A phenylalanine on a helix, flanked by small alanines, gives this site its character. The target is the bacterial plasmid maintenance system killer protein, and the binder is a nanobody. Plausible as they seem, the structures and binding effects here are all computed, never measured.

Target sequence: MHIGTFRHRGLKRLYEDDDGSLLPAGSVRKLKAILAALQFADNLSQVQTVPGWKLHPLRGGRKGQYSITVTGNWRVTFTFKGNVVTDLNFEDYH

Starting nanobody: DVQLVESGGGSVQAGGSLRLSCAASGKIRRIIIAGWFRQAPGKEREGVAAGTPGERLTYYADSVKGRFTVSLDNAENTVYLQMNSLKPEDTALYYCAARILEPGYYYPSGAKMYWGQGTQVTVSS

Co-folded model of the target and the binder:
């Protein structure tokens, strides 16, 4: 898979510059692991097998997006099309 | 100029072990994400394993889980793949890949993705 675009500035800085300063310190290690998996896995089904990440598609107005659990209510979300991960975001999920 | 050079490939019988190395050279501030891909003849390139410095949470393809271990030595800027219990279907050209942060502040980005030339692994039954 290929990582294309980011919605979240802090996640972009972590990916491009190894700069976790705009992210919760306790989440930086798992966010790096998620980015590594998205970069090196061939498809989402291989990422879906990671325990505790709970990778799943979103519904309704967010159809076409996917979610990975980081901690508590916090999620990494993204769009996946043509083997490209886009609109990567780190958000509080209500 | 950053370069990745793989070594440690070769021929081994099924059930054997190999350790691949990937040395990064050039202007390197930090390796951010590193891992391995492989390509067998007539097949598409596939992801094998990936990790980050000091992380317990790493990615492994299902076909290699429990047999392969990726690791990164930050002091030596070297990425390793320990391959145990090798099978004939592991026969492939193995490529190292890494996102590497170079020193200095240049547009458009700090870290870039680099690829090695590949090292052949051949597993005979």
């Amino acid at each position: 898979m290929h990582i294309g675009t980011f919605r979240h500035r802090g996640l972009k800085r972590l990916y491009e510059d190894d700069d976790g300063s705009l992210l919760p310190a306790g989440s930086v290690r798992k966010l790096k692991a998620i980015l590594a998996a998205l970069q090196f896995a061939d498809n989402l089904s291989q990422v879906q097998t990671v325990p505790g990440w709970k990778l799943h598609p979103l519904r309704g107005g967010r159809k076409g997006q996917y979610s990975i659990t980081v901690t508590g209510n916090w999620r990494v979300t993204f769009t996946f099309k043509g083997n490209v991960v886009t609109d990567l975001n780190f958000e509080d999920y209500h | 100029d950053v370069q990745l050079v793989e070594s440690g490939g070769g021929s081994v019988q099924a059930g054997g072990s190999l350790r691949l190395s990937c040395a990064a050279s050039g202007k390197i501030r930090r390796i951010i994400i590193a891992g391995w891909f492989r390509q067998a003849p007539g097949k598409e390139r596939e992801g094998v394993a990936a990790g980050t410095p000091g992380e317990r949470l790493t990615y492994y393809a299902d076909s290699v889980k429990g047999r392969f271990t990726v690791s990164l030595d930050n002091a030596e800027n070297t990425v390793y793949l320990q391959m145990n219990s090798l099978k004939p279907e592991d026969t492939a050209l193995y490529y190292c890949a890494a996102r590497i942060l170079e020193p200095g502040y240049y547009y458009p980005s700090g870290a870039k993705m680099y690829w090695g030339q590949g090292t052949q692994v051949t597993v005979s039954s």

Numbering is sequential along each chain, not by an antibody scheme. Every replacement is in the binder, and each mutant is compared with the baseline, the best design so far.

Problem: What does R99→Y do in CDR3?

Solution: It is predicted to be very harmful. R99 lies against the target's Y15 and hydrogen-bonds to both its side chain and backbone. The mutant cannot be placed reliably, perhaps because tyrosine lacks arginine's flexible reach and multiple donors.

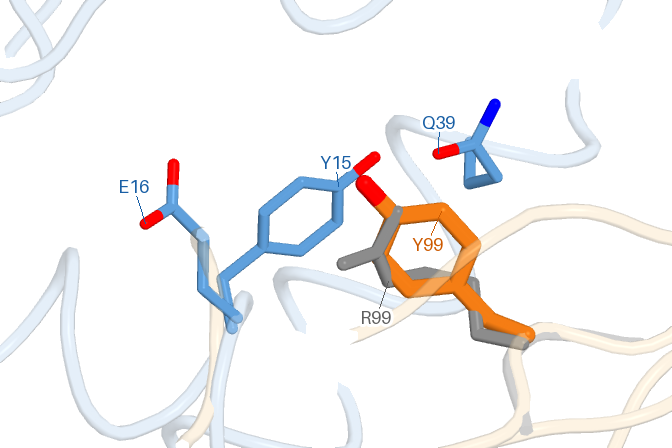
R99→Y near target Y15, E16 and Q39, with the old side chain gray, the new one orange and target residues blue. Throughout, dashed lines are the polar contacts of just the one model drawn; the text counts only contacts that most of the models share.

Problem: How does G35→L fare in CDR1?

Solution: Predicted affinity falls sharply. G35 only grazes the target's F40, and leucine yields no dependable complex. Glycine may leave room that the ring needs.

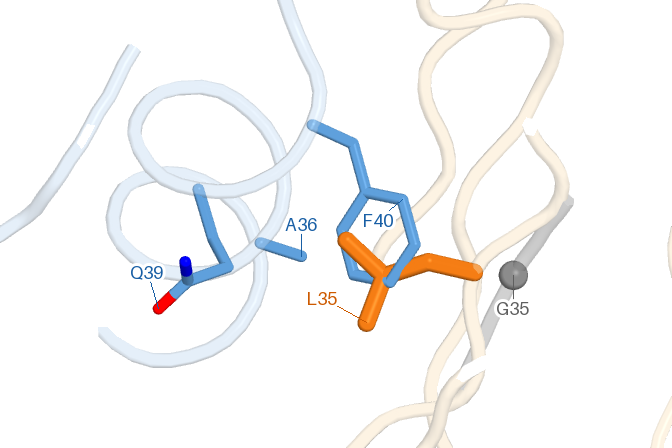
G35→L with target A36, Q39 and F40.

Problem: What follows from L57→W in CDR2?

Solution: It is expected to reduce affinity greatly. L57 brushes the target's K30 and A33. With tryptophan the binding mode is uncertain, possibly because the indole crowds that helix.

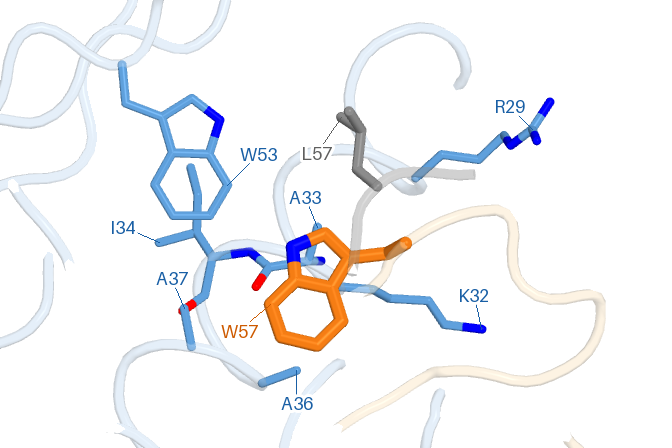
L57→W with target R29, K32, A33 and neighbors.

Problem: What about R30→K with G35→Y, both in CDR1?

Solution: The pair is predicted to impair binding severely, and no trustworthy complex emerges. R30 forms a salt bridge with the target's D18, which lysine could in principle keep. Tyrosine may crowd target F40, as leucine may, but the two effects cannot be separated.

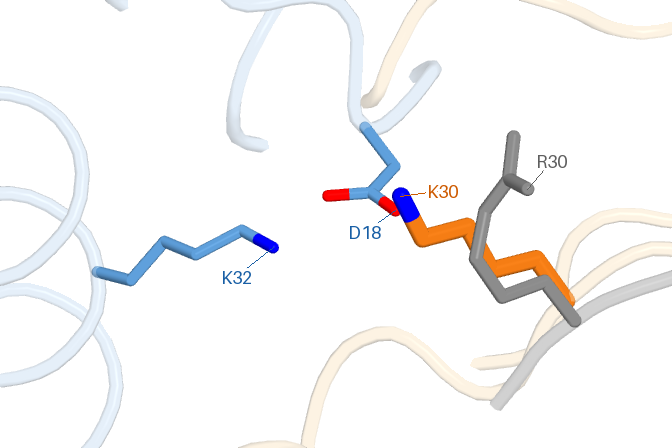
R30→K with target D18 and K32.

Problem: How does the CDR2 charge reversal E55→R turn out?

Solution: It is predicted to be harmless, but no gain, so E55 stays. Glutamate rests against the target's R29, whereas arginine finds no lasting partner and the nanobody sits differently. That shift makes the charge's role hard to judge.

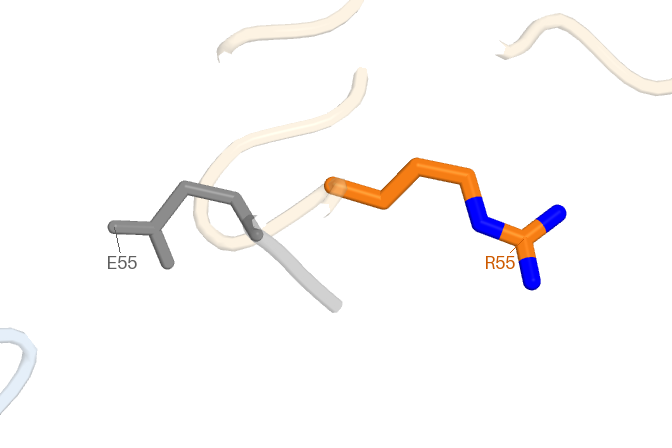
E55→R, with no target residue close enough to draw.

Problem: What does S109→N do in CDR3?

Solution: Predicted affinity rises, and this mutant becomes the baseline. Both side chains merely skim the target's E16. Elsewhere, binder R99 gains a salt bridge to E16, while binder I32 and Y107 meet target D17 and K12, respectively. Asparagine may act indirectly by settling the loop.

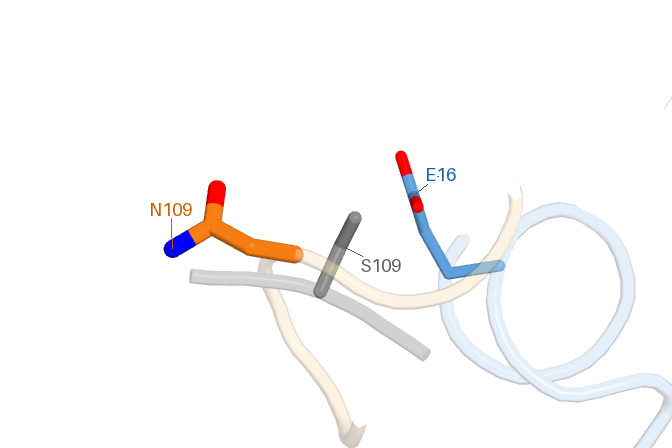
S109→N with target E16.

Problem: How do Y107→D and P108→D fare together in CDR3?

Solution: They are expected to reduce affinity. Y107 leans on the target's K12 and R13 and makes a backbone hydrogen bond with D17, while P108 lightly touches target K12 and E16. Neither aspartate holds a contact, and R99 loses its salt bridge. Ring loss, a looser loop or repulsion from this acidic stretch could each contribute.

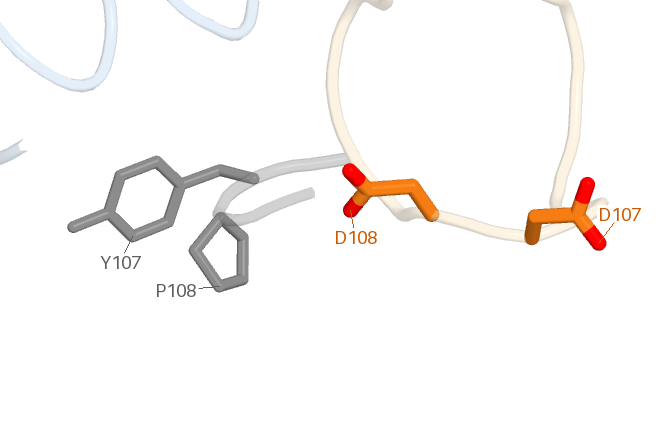
Y107→D and P108→D, with no target residue within drawing range.

Problem: What comes of R99→H plus A111→Y in CDR3?

Solution: This mutant is predicted to be very harmful. R99 engages the target's Y15 and E16, and A111 pairs backbone to backbone with E16. No credible placement remains. Histidine may be too short or tyrosine too bulky.

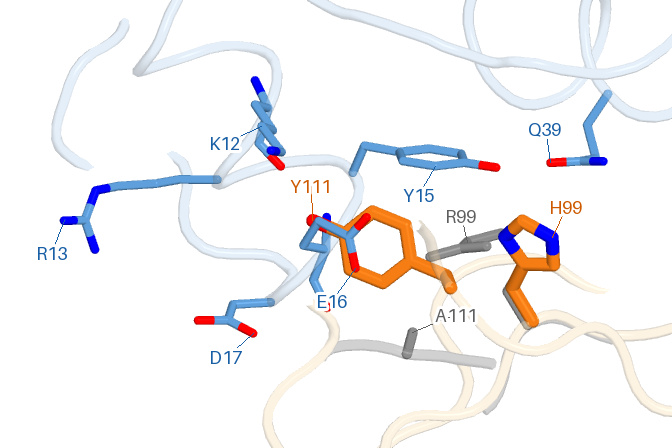
R99→H and A111→Y with target Y15, E16, D17 and neighbors.

Problem: And Y107→G with G110→K, in the same loop?

Solution: Predicted affinity falls. K110 makes a salt bridge to the target's E16, in place of glycine's backbone hydrogen bond, but G107 loses tyrosine's contacts. Binder R99 also releases E16, and binder I32 and L101 leave target D17. One new ion pair apparently cannot offset these losses.

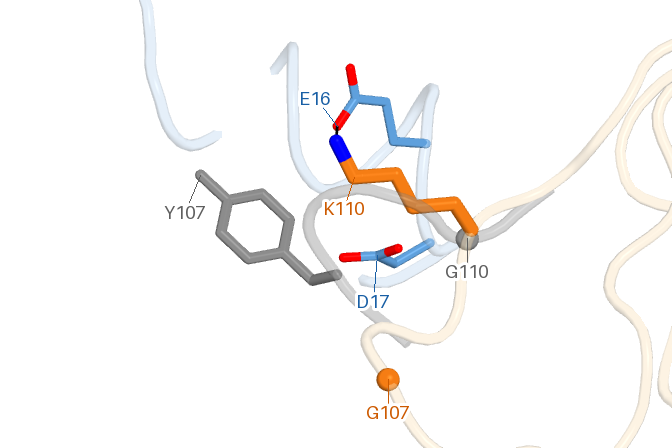
Y107→G and G110→K with target E16 and D17.

Problem: What is the effect of Y105→S in CDR3?

Solution: It is predicted to be harmless, and the baseline stands. Y105 only brushes the target's D17, so losing that contact with serine seems to cost little.

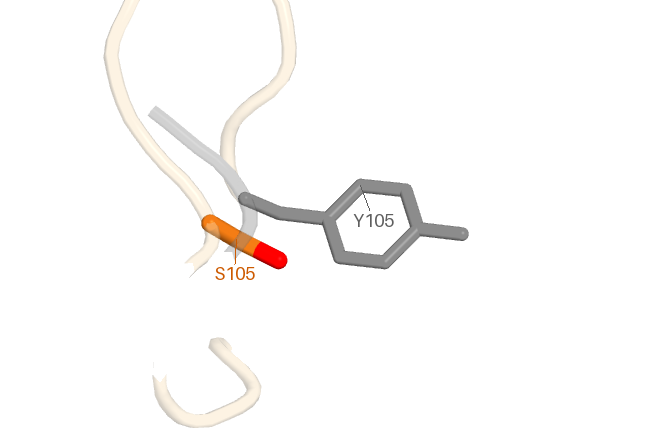
Y105→S, with no target residue near enough to show.

Problem: How does Y59→E fare in CDR2?

Solution: It is predicted to impair binding severely. Y59 covers the target's A37, F40 and A41 and hydrogen-bonds to Q46. Glutamate gives no reliable complex, plausibly because a charge suits this largely nonpolar patch poorly.

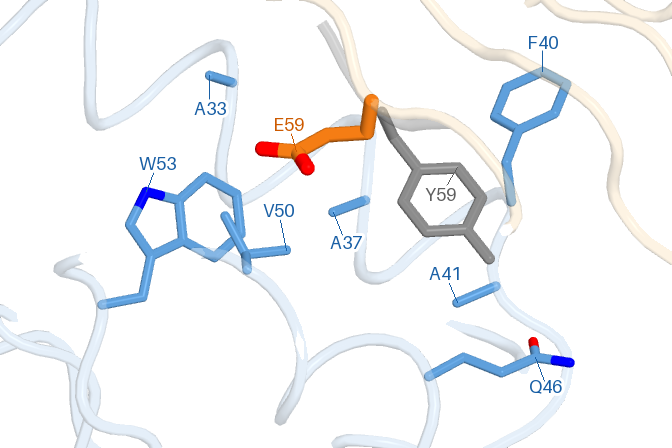
Y59→E with target A37, F40, A41, Q46 and neighbors.

Problem: What happens with I33→S in CDR1 and T52→S in CDR2?

Solution: Predicted affinity falls steeply. I33 nestles among the target's Y15, L35, A36 and F40, whereas serine only grazes the last two. Binder A97 also leaves F40, and binder I32 leaves target D17. S52 keeps threonine's contact with target K32, so position 33 is the likelier cause, though it is not tested alone.

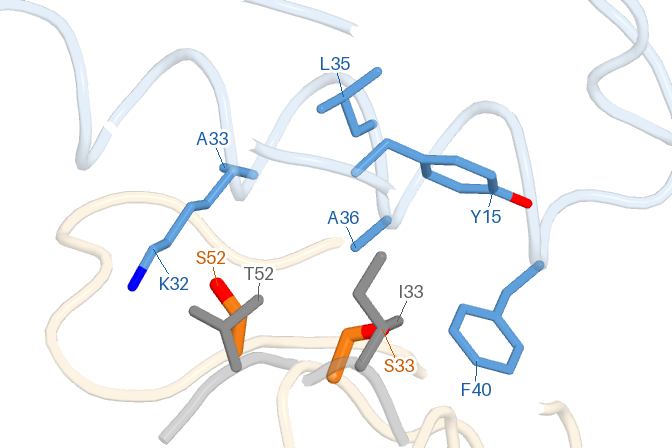
I33→S and T52→S with target Y15, K32, L35, A36 and F40.

Problem: What does I32→F do in CDR1?

Solution: It is expected to enhance affinity, and joins N109 in the baseline. Isoleucine touches the target's D17 and D18, while phenylalanine spans Y15 and D18, plausibly giving tyrosine a broad aromatic partner. Binder R30 and G110 gain hydrogen bonds to target D18 and D17, respectively. The gain comes despite I33 leaving target Y15 and L35, and R99 losing its salt bridge.

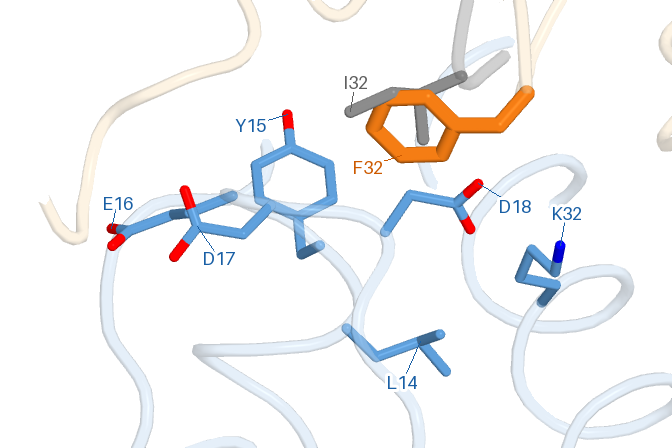
I32→F with target Y15, D17, D18 and neighbors.

Problem: How does R99→I turn out in CDR3?

Solution: It is predicted to be very harmful, leaving the placement uncertain. Isoleucine's side chain cannot reproduce arginine's hydrogen bonds to the target's Y15. Since the baseline already lacks the salt bridge, those bonds look like arginine's main contribution.

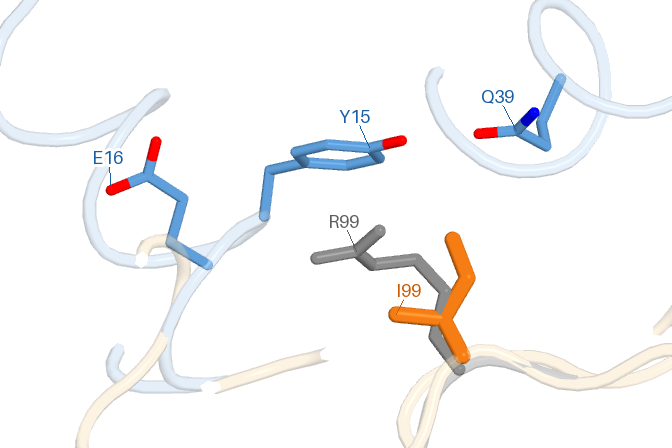
R99→I with target Y15, E16 and Q39.

Problem: What about Y59→H in CDR2?

Solution: It is expected to reduce affinity greatly. Histidine keeps the contacts with target A37 and A41 and the hydrogen bond to Q46, and binder Y107 newly meets target D17. But the smaller ring misses target F40, suggesting that this contact matters greatly.

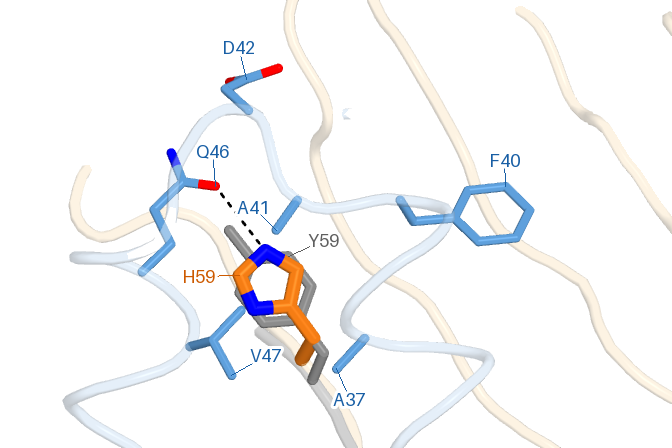
Y59→H with target A37, F40, A41, Q46 and neighbors.

Problem: How does Y59→R compare?

Solution: Predicted affinity falls sharply, and no dependable complex appears. Arginine offers length and hydrogen bonds, but is probably a poor substitute for an uncharged ring against the target's A37, F40 and A41.

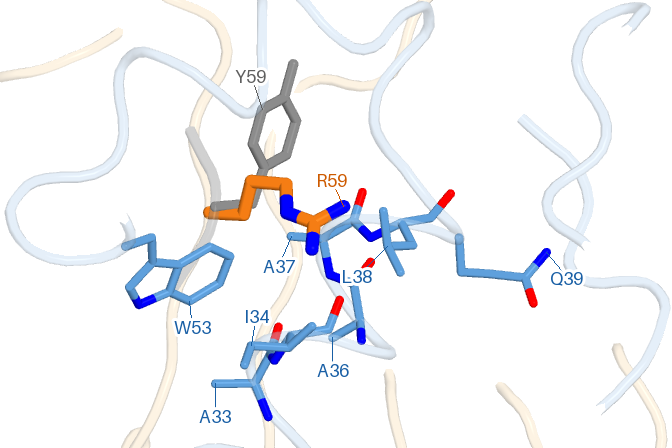
Y59→R with target A33, A36, A37 and neighbors.

Problem: What results from A50→S in CDR2 with E102→R in CDR3?

Solution: The pair is predicted to be helpful, and both enter the baseline. Serine keeps alanine's contacts with the target's A36 and F40, while neither residue at 102 holds a contact. Binder Y107 gains target D17, and I33 loses target F40. These contacts do not explain the gain, and neither replacement can be credited alone.

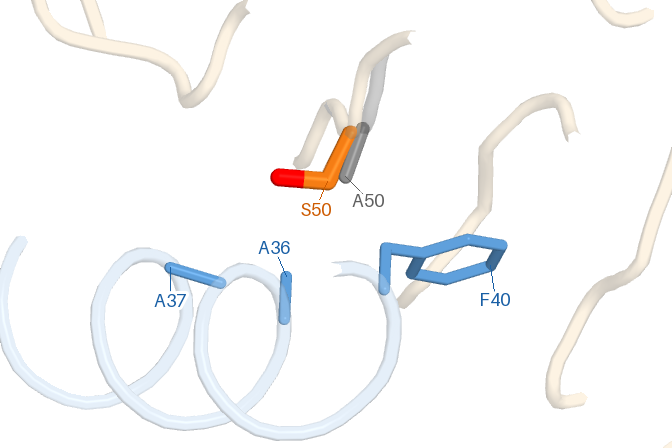
A50→S with target A36, A37 and F40.

Problem: What does M113→E do in CDR3?

Solution: It is predicted to be harmless, without benefit, so M113 stays. Methionine lies against the target's Q39 and F40, whereas glutamate hydrogen-bonds to Q39, and R99 loses one bond to target Y15. The exchanges seem to balance.

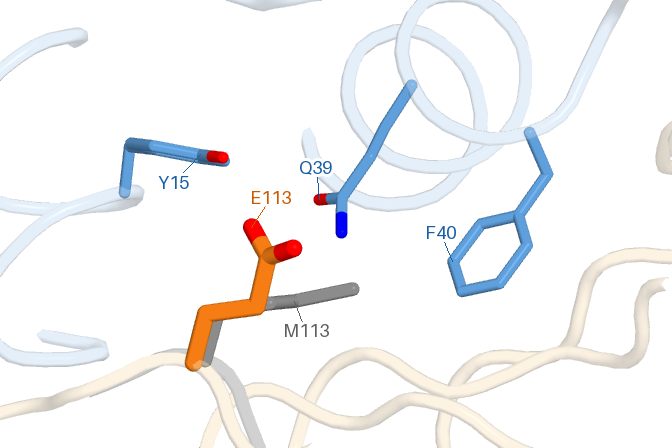
M113→E with target Y15, Q39 and F40.

Problem: How do G35→V in CDR1 and Y59→V in CDR2 fare together?

Solution: They are predicted to impair binding severely, with no convincing placement. Valine adds bulk beside the target's F40 at position 35 and removes the ring and the hydrogen bond to target Q46 at 59. Either could be responsible.

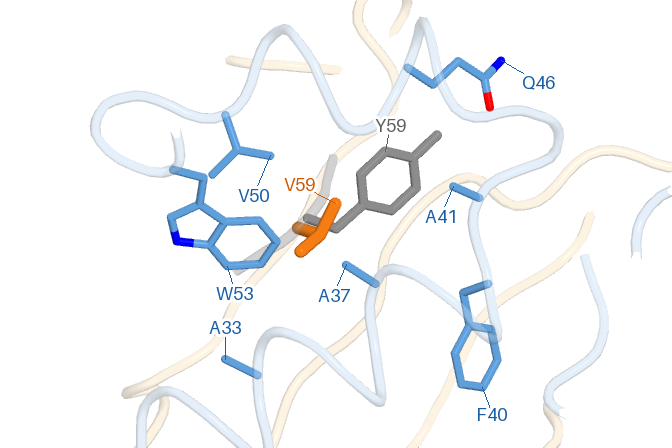
Y59→V with target A37, F40, A41, Q46 and neighbors.

The best design carries I32→F, A50→S, E102→R and S109→N. Its interface is modelled with confidence, and its predicted binding is far better than the starting nanobody's.

Final sequence: DVQLVESGGGSVQAGGSLRLSCAASGKIRRIFIAGWFRQAPGKEREGVASGTPGERLTYYADSVKGRFTVSLDNAENTVYLQMNSLKPEDTALYYCAARILRPGYYYPNGAKMYWGQGTQVTVSS

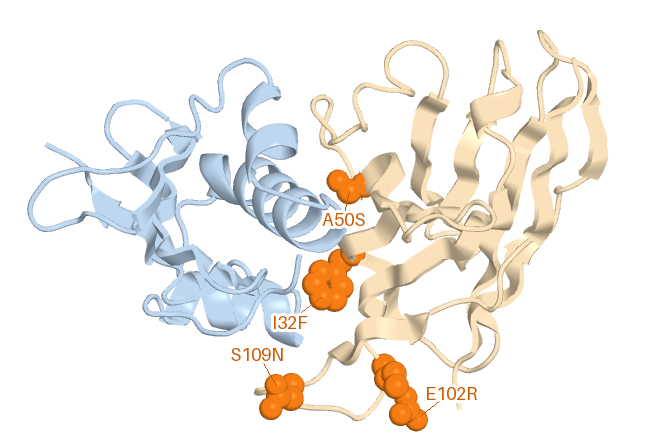
The final complex, with the target pale blue, the binder pale orange and side chains that differ from the start as orange spheres.

The predictions favor a binder that covers two patches. Around the target's F40, they favor tyrosine at binder position 59, reaching both F40 and Q46, with glycine at 35, a small residue at 50 and probably a nonpolar one at 33. Along the target's Y15 to D18, they favor arginine at binder position 99 for hydrogen bonding, phenylalanine at 32 and asparagine at 109. Binder R30 and Y107 seem worth keeping, although they are replaced only in pairs.

Binder positions 55, 105 and 113 tolerate the replacements tried, and R102 is favored only in company with S50. The predictions argue against bulk at 35, tryptophan at 57, smaller or charged residues at 59, giving up R99, and trading away close packing for an extra salt bridge.